Engineer: Our antibody Fv targets a Pseudomonas DUF3630 domain-containing protein.

Target: MKRFIDDKVYALGRMKSGGLYAELISDVGWEGFPNYAEEFIKLFSGSIISRNDAVDTRVWGVIIKGQSLRLVYEDFPVMISLESQSEGGDRFVEELREVLIS

Starting design: VH: EVQLVESGGGLVQPGRSLRLSCTASGFTFSDYLMSWVRQAPGKGLEWVAEIEKKADGYHTEYAESVKGRFTISRDDSKSIVYLQMNSLRTEDTALYYCTRTGEERGFVVLVKYQYMDVWGKGTTVTVSS VL: DIQMTQSPSSVSASVGDRVTITCRASQSILIFLNWYQQKPGKAPKLLIYAADSLQSGVPSRFSGSGSGTDFTLTISSLQPEDFASYFCQQTYSLPLTFGGGTKVEME

Computed backbone of the complex, before any changes:
Amino acid sequence: MKRFIDDKVYALGRMKSGGLYAELISDVGWEGFPNYAEEFIKLFSGSIISRNDAVDTRVWGVIIKGQSLRLVYEDFPVMISLESQSEGGDRFVEELREVLIS
Amino acid sequence: EVQLVESGGGLVQPGRSLRLSCTASGFTFSDYLMSWVRQAPGKGLEWVAEIEKKADGYHTEYAESVKGRFTISRDDSKSIVYLQMNSLRTEDTALYYCTRTGEERGFVVLVKYQYMDVWGKGTTVTVSS
Amino acid sequence: DIQMTQSPSSVSASVGDRVTITCRASQSILIFLNWYQQKPGKAPKLLIYAADSLQSGVPSRFSGSGSGTDFTLTISSLQPEDFASYFCQQTYSLPLTFGGGTKVEME
Repeated sequence: MKRFIDDKVYALGRMKSGGLYAELISDVGWEGFPNYAEEFIKLFSGSIISRNDAVDTRVWGVIIKGQSLRLVYEDFPVMISLESQSEGGDRFVEELREVLIS
Repeated sequence: EVQLVESGGGLVQPGRSLRLSCTASGFTFSDYLMSWVRQAPGKGLEWVAEIEKKADGYHTEYAESVKGRFTISRDDSKSIVYLQMNSLRTEDTALYYCTRTGEERGFVVLVKYQYMDVWGKGTTVTVSS
Repeated sequence: DIQMTQSPSSVSASVGDRVTITCRASQSILIFLNWYQQKPGKAPKLLIYAADSLQSGVPSRFSGSGSGTDFTLTISSLQPEDFASYFCQQTYSLPLTFGGGTKVEME
């Protein structure tokens, strides 16, 4: 039984580009997204390599376990997602669900 | 100011029972998960049992080695956590610590960081013929 | 159950030395690792939580690092009061488990 996790529901999906993504449940808004991203990277020993903010989205490039992924914030509805950009990224997204859902 | 004080240890024969008490002061007791951790002479630390705070329904968990023999309980009105130890065995011989679990909630809402931030001085239980 | 293996079991060091202690988990525990100090005849004292977060009141010569399975506690310049045993603890899953300890003793 995992101690650090509340029971939460994830949704996995596949982007039109073919990469996997995970929808992460969060009540964190636009202003809190940087702190969310920094904590996420710390949890998985990654790094943030780019920060691209638009009007209602934030797309931050990250490297986790040598894989390039993106943390994406959207406003409508408020959502944080992790998007894979490679086959190795797909495996991480699949494994992440197993770690974060018990 | 924050303090945990254990009592109730002693020398008992195998098969007998003891009840340990841990009196808490200096903090809002009902807001914290409480645990028992033991340390056999010259050995490492072993988690024994825990009881959740009121807001989380007072759920209990036990190490497999004590399950069915030990019962953790708490009385929030007196700020006391108890460990009822039945059917004691020689391998239960140890210094028993009461601990408070501190917690920090992350920005990732699924994540909380827990740590035993307050320990008592312990009470010694010796199980010997 | 998640086994926590500490190394070395003991280290002899002098005041002023840098001391490094390692803790290895039998499976990934992400960053859910705590470090405790225990002096003879005393209760453990929390030093570090979440792999690298220093508990309030703990001197800055203590630092933690690592994630996944391999973790390190470092004392940058050993002081006389640091001769003690050090234990890691995982809080990833029940049962909570501790490392076997590392005794830091005077050379």

How does it sit?

Analyst: All structures and binding outcomes here are computed, not measured. With each chain numbered sequentially, heavy-chain CDR-H3 runs along the target's N-terminal loop and reaches its helix around E39. Light-chain CDR-L3 meets target M1 through F4, while CDR-L1 covers target F4 and L43.

Engineer: The first round is heavy-chain V109P/Q114L. V109 grazes target D6, K8, I25 and D27, and Q114 hydrogen-bonds to target R3. Should this variant bind worse than the start?

Analyst: No, it is predicted to bind better, and becomes the parent. P109 rests against target Y36 and L114 against target R3, although light-chain I31 leaves target K42. Proline may steady the loop, but either substitution could be responsible.

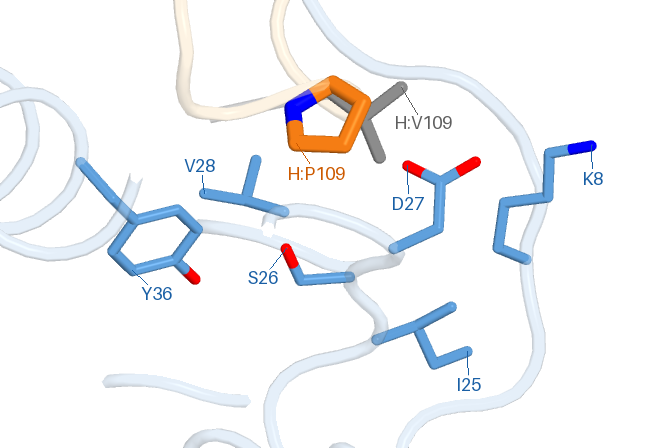
Heavy-chain V109P, old side chain gray and new orange, with target I25, D27 and Y36 in blue. Each close-up shows one of several predicted models, with close polar atoms joined by dashes; the text follows the consensus of the predictions, so the two can differ.

Engineer: Heavy-chain E50 forms a salt bridge with target R3. Light-chain Y92 lies against target K2 and F4 and pairs backbones with R3. Does E50Y/Y92N impair binding?

Analyst: Yes, predicted binding is severely impaired, with no reliable pose to inspect. Losing the charge pair, the aromatic packing or both may explain it.

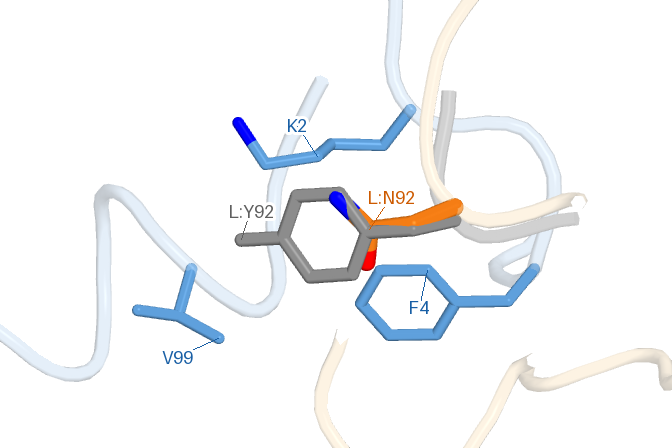
Light-chain Y92N overlaid on the parent's pose, beside target K2 and F4.

Engineer: Light-chain Y92I/S93M changes that tyrosine and a serine that skims target M1, K2 and R3. Should it go into affinity maturation?

Analyst: No, it seems to undermine modelled binding badly. Its placement is uncertain, but branched isoleucine may be a poor replacement for a flat ring against target F4.

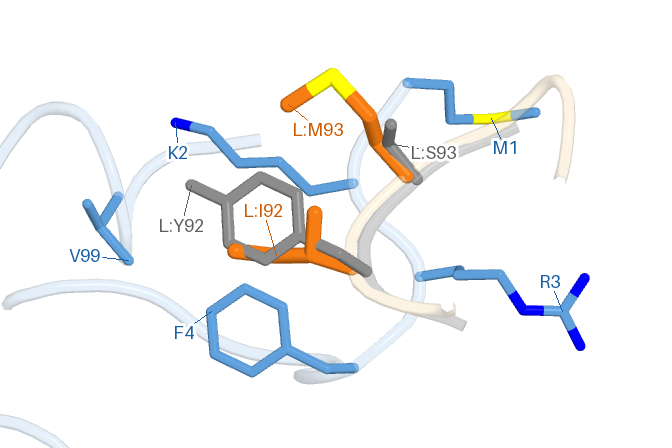
Light-chain Y92I/S93M beside target M1 through F4.

Engineer: Light-chain L94 touches target M1 and R3 and pairs backbones with M1. Does light-chain Y92D/L94Y bind more tightly than the parent?

Analyst: No, far less tightly in the prediction, and no dependable pose emerges. Aspartate may be costly to bury beside target F4, or the new tyrosine too bulky.

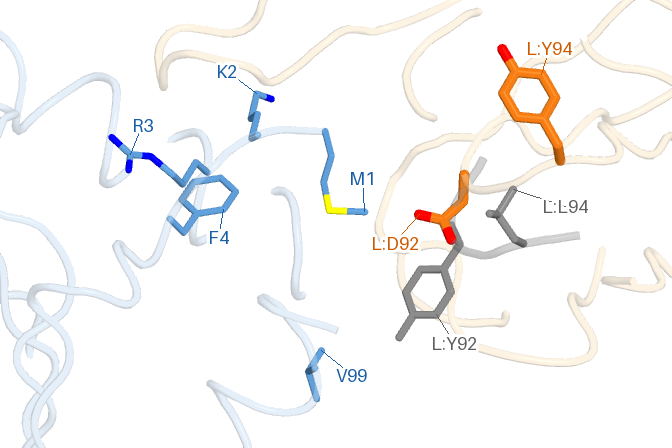
Light-chain Y92D/L94Y beside target M1 through F4.

Engineer: Heavy-chain G106 brushes target E39, while F107 rests on target N35 and bonds to E39 through its backbone. Would G106R/F107L lose grip?

Analyst: Yes, its predicted grip loosens sharply, leaving the contacts unclear. The loop may need glycine's flexibility or phenylalanine's broad face.

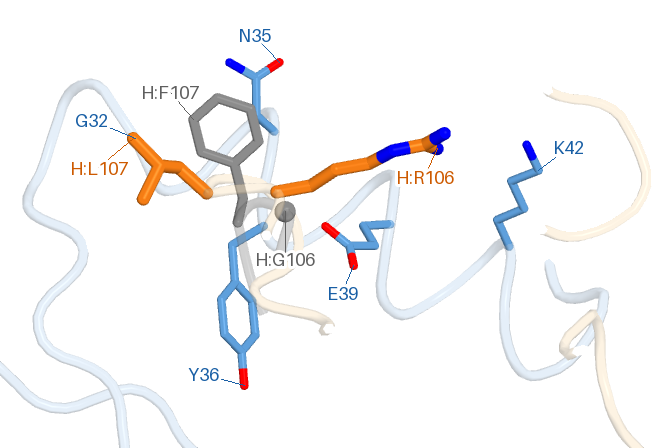
Heavy-chain G106R/F107L overlaid on the parent's pose, near target N35, Y36 and E39.

Engineer: Heavy-chain V108 nestles among target Y36, E39 and F40, its backbone bonding to E39. Heavy-chain K112 contacts target F4 and salt-bridges target D6, close to the like-charged R3. Should V108I/K112I bind worse?

Analyst: Yes, it is expected to bind worse than the parent. I108 keeps valine's contacts. I112 keeps a backbone bond to target F4 and touches D6, but loses the F4 packing and the salt bridge, a plausible cost. Light-chain L96 also loses contact with target R3.

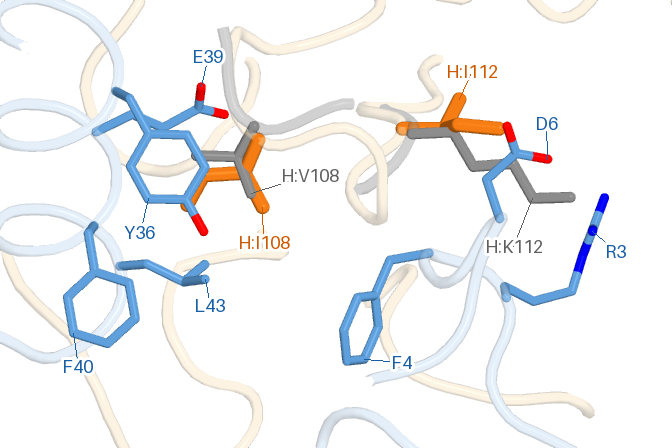
Heavy-chain V108I/K112I with target F4, D6, Y36 and F40.

Engineer: Heavy-chain F107Q with light-chain L96Q replaces side chains lying against target N35 and R3, respectively. Does that impair binding?

Analyst: Yes, computed binding suffers greatly. No pose is trustworthy, though polar glutamines may pack poorly where hydrophobic groups sit in the parent.

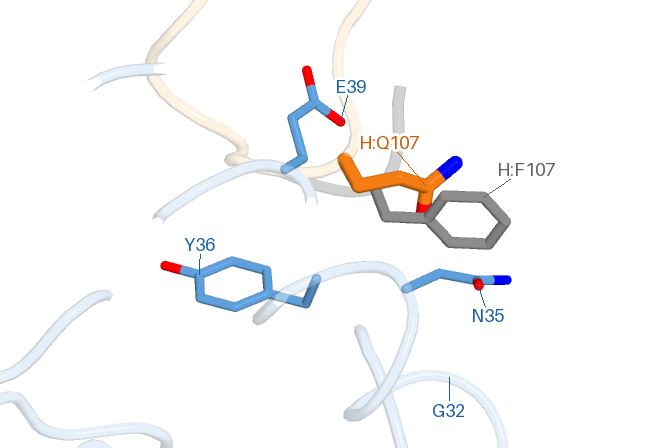
Heavy-chain F107Q near target N35, Y36 and E39.

Engineer: Heavy-chain K112N with light-chain S93R changes the lysine paired with target D6 and the serine skimming the target's N-terminus. Should it go forward?

Analyst: No, it seems to weaken predicted binding greatly, and the pose is unresolved. Asparagine, like isoleucine, cannot salt-bridge target D6, though the added arginine could also be repelled by target K2 and R3.

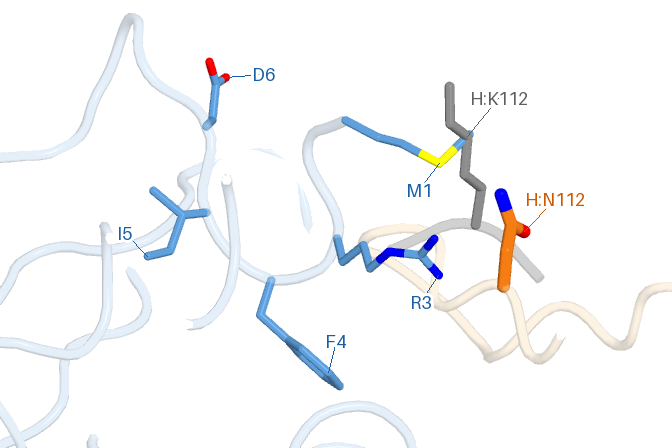
Heavy-chain K112N beside target R3, F4 and D6.

Engineer: Heavy-chain V108 sits on the target helix, and light-chain T91 grazes target R3 and F4. Does V108P/T91A bind more tightly?

Analyst: No, much less tightly as modelled, without a settled pose. Proline lacks a backbone NH, so it may forfeit the bond to target E39.

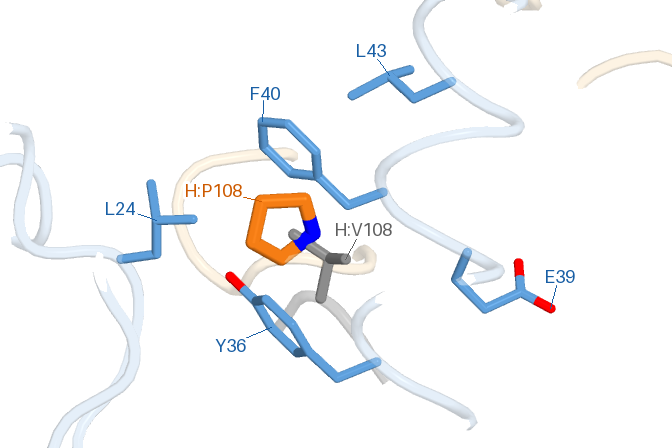
Heavy-chain V108P among target Y36, E39 and F40.

Engineer: Light-chain F32 spans target F4 and L43, whereas T91 makes only glancing contact. Would light-chain F32L/T91S lose grip?

Analyst: Yes, its grip is expected to loosen. L32 keeps target F4 but loses L43, and S91 stays marginal. Leucine probably spans this hydrophobic patch less well, and new packing elsewhere, on target I25 and K42, does not compensate.

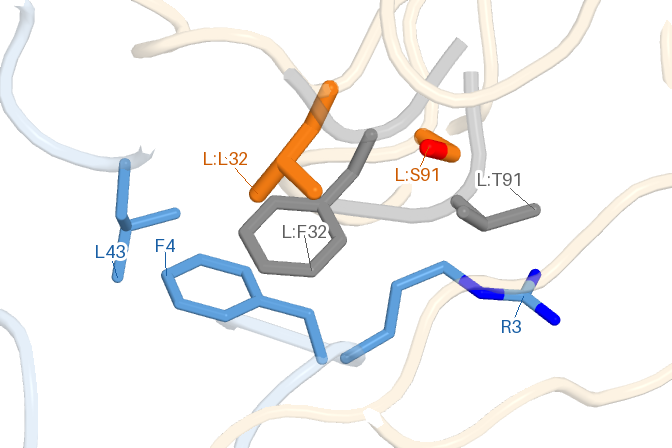
Light-chain F32L/T91S with target R3, F4 and L43.

Engineer: Heavy-chain Y113 leans on target E39 and hydrogen-bonds to it. Should Y113F, with light-chain S93M by the target's N-terminus, bind worse than the parent?

Analyst: Yes, far worse by prediction, with no reliable placement. Removing the hydroxyl may cost the bond to target E39, but S93M appears in another poor variant too, so the cause stays open.

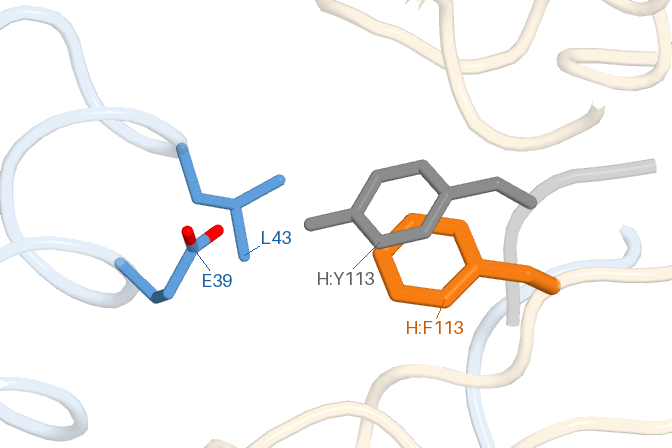
Heavy-chain Y113F beside target E39 and L43.

Engineer: Heavy-chain E50T/V108T alters the partner of target R3 and the valine against target Y36 and F40. Does it impair binding?

Analyst: Yes, modelled binding is heavily impaired, and the contacts are uncertain. One threonine removes a complementary charge and the other brings a hydroxyl to an aromatic patch; either could hurt.

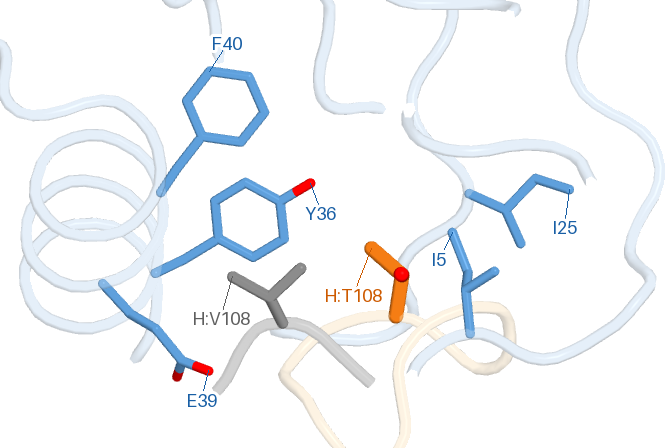
Heavy-chain V108T overlaid on the parent's pose, near target Y36, E39 and F40.

Engineer: Heavy-chain E103 has no consistent target contact, while light-chain Y92 lies on target K2 and F4. Should E103G/Y92F go into maturation?

Analyst: No, it seems to reduce predicted binding. F92 retains tyrosine's contacts and G103 gains none, so these sites don't explain it. Heavy-chain V111 and K112 lose packing on target L43 and F4, respectively, perhaps because glycine loosens CDR-H3.

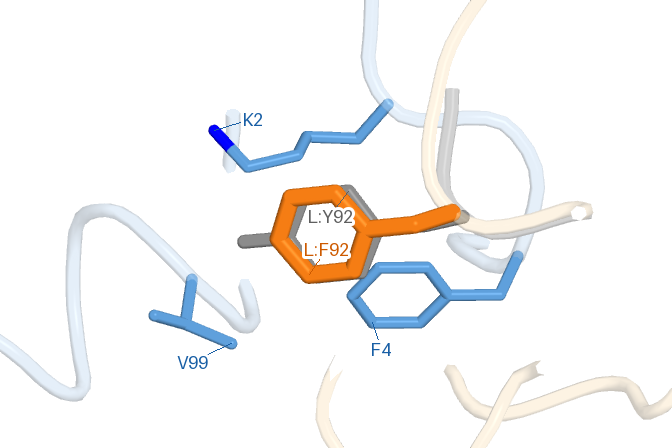
Light-chain Y92F beside target K2, F4 and V99.

Engineer: Heavy-chain R105 salt-bridges target D6, and V108 meets the target helix. Does heavy-chain R105N/V108I bind more tightly?

Analyst: No, it is predicted to bind far less tightly, with no clear pose. Since I108 keeps its contacts in the earlier pairing, losing arginine's charge is the likelier cause.

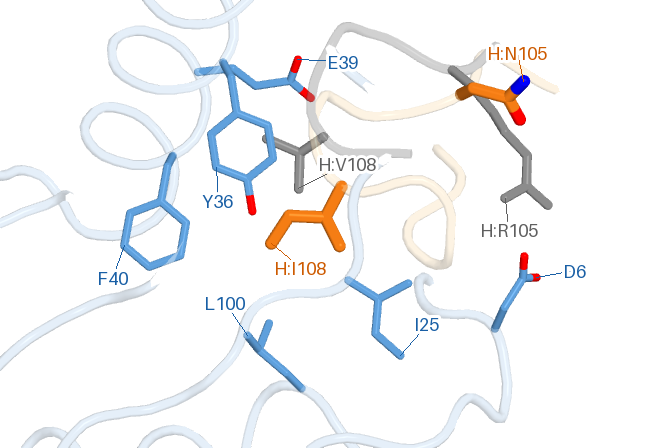
Heavy-chain R105N/V108I overlaid on the parent's pose, with target D6, Y36 and F40.

Engineer: Light-chain F32M/Y92Q replaces aromatic rings that touch target F4. Would it lose grip?

Analyst: Yes, its computed grip loosens drastically. The arrangement is uncertain, but flexible side chains probably enclose target F4 less well than rings do.

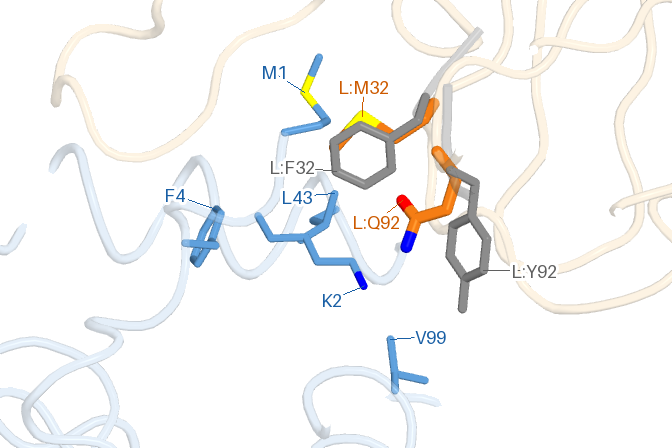
Light-chain F32M/Y92Q with target K2, F4 and L43.

Engineer: Heavy-chain G106S/F107Y changes the pair beside target E39 and N35. Should it bind worse?

Analyst: Yes, much worse in the prediction, without a dependable pose. Even these modest substitutions may crowd the loop, though both rounds that remove G106 also change F107.

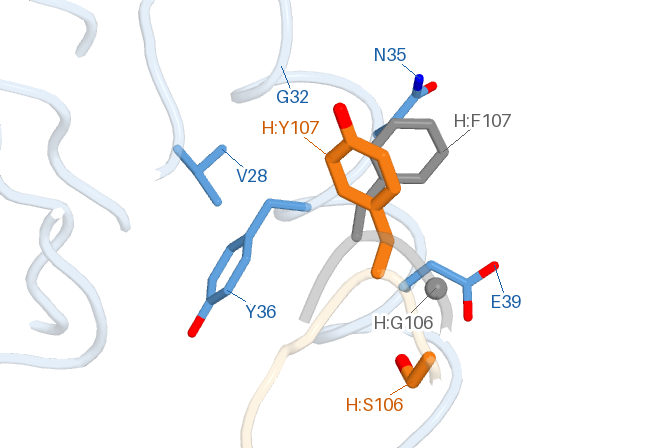
Heavy-chain G106S/F107Y near target G32, N35, Y36 and E39.

Engineer: Heavy-chain L110 touches target I5 and K8 and pairs backbones with D6, while heavy-chain L114 rests on target R3. Does L110G/L114T impair binding?

Analyst: No, it greatly improves predicted binding and becomes the parent. G110 keeps the backbone bond, and T114 only grazes target R3. Heavy-chain K112 now packs against R3 without their charges sitting close, heavy-chain P109 reaches target S26, and light-chain I31 regains target K42. Less bulk may let the loop settle, though neither substitution is tested alone.

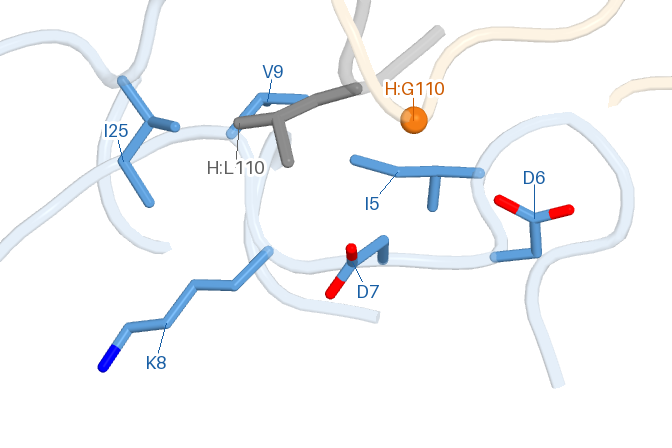
Heavy-chain L110G beside target I5, D6 and K8.

Engineer: Which design ranks highest overall?

Analyst: The one with heavy-chain V109P/L110G/Q114T, predicted to bind far better than the start.

Its sequence: VH: EVQLVESGGGLVQPGRSLRLSCTASGFTFSDYLMSWVRQAPGKGLEWVAEIEKKADGYHTEYAESVKGRFTISRDDSKSIVYLQMNSLRTEDTALYYCTRTGEERGFVPGVKYTYMDVWGKGTTVTVSS VL: DIQMTQSPSSVSASVGDRVTITCRASQSILIFLNWYQQKPGKAPKLLIYAADSLQSGVPSRFSGSGSGTDFTLTISSLQPEDFASYFCQQTYSLPLTFGGGTKVEME

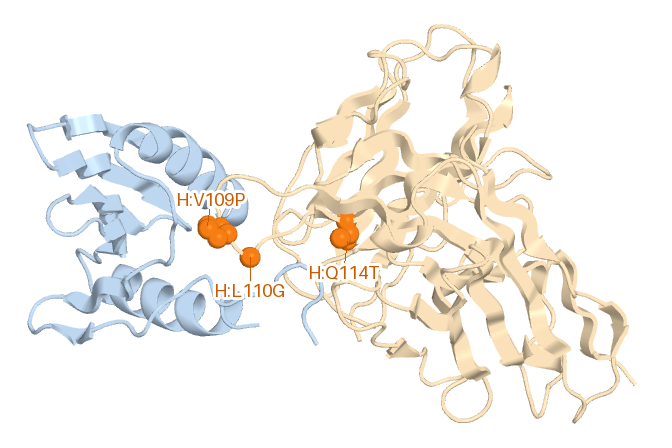
The whole complex, target pale blue and binder pale orange, with side chains that differ from the start as orange spheres.

Engineer: What does this target want from a binder?

Analyst: The predictions favor backbone pairing along its N-terminal loop, supported by complementary charges: acidic heavy-chain E50 for target R3, and basic heavy-chain R105 and K112 for target D6. They favor aromatic light-chain F32 and Y92 around target F4. At the target helix, they favor heavy-chain G106 and F107, hydrophobic V108 with its backbone NH, and Y113 bonding to target E39.

Heavy-chain proline at 109, glycine at 110 and threonine at 114 rank best together, suggesting that loop fit matters more there than bulk. Because substitutions come in pairs, these individual preferences are inferences. The changes to avoid appear to be removing the salt bridges, replacing the rings around target F4, and making hydrophobic contacts polar.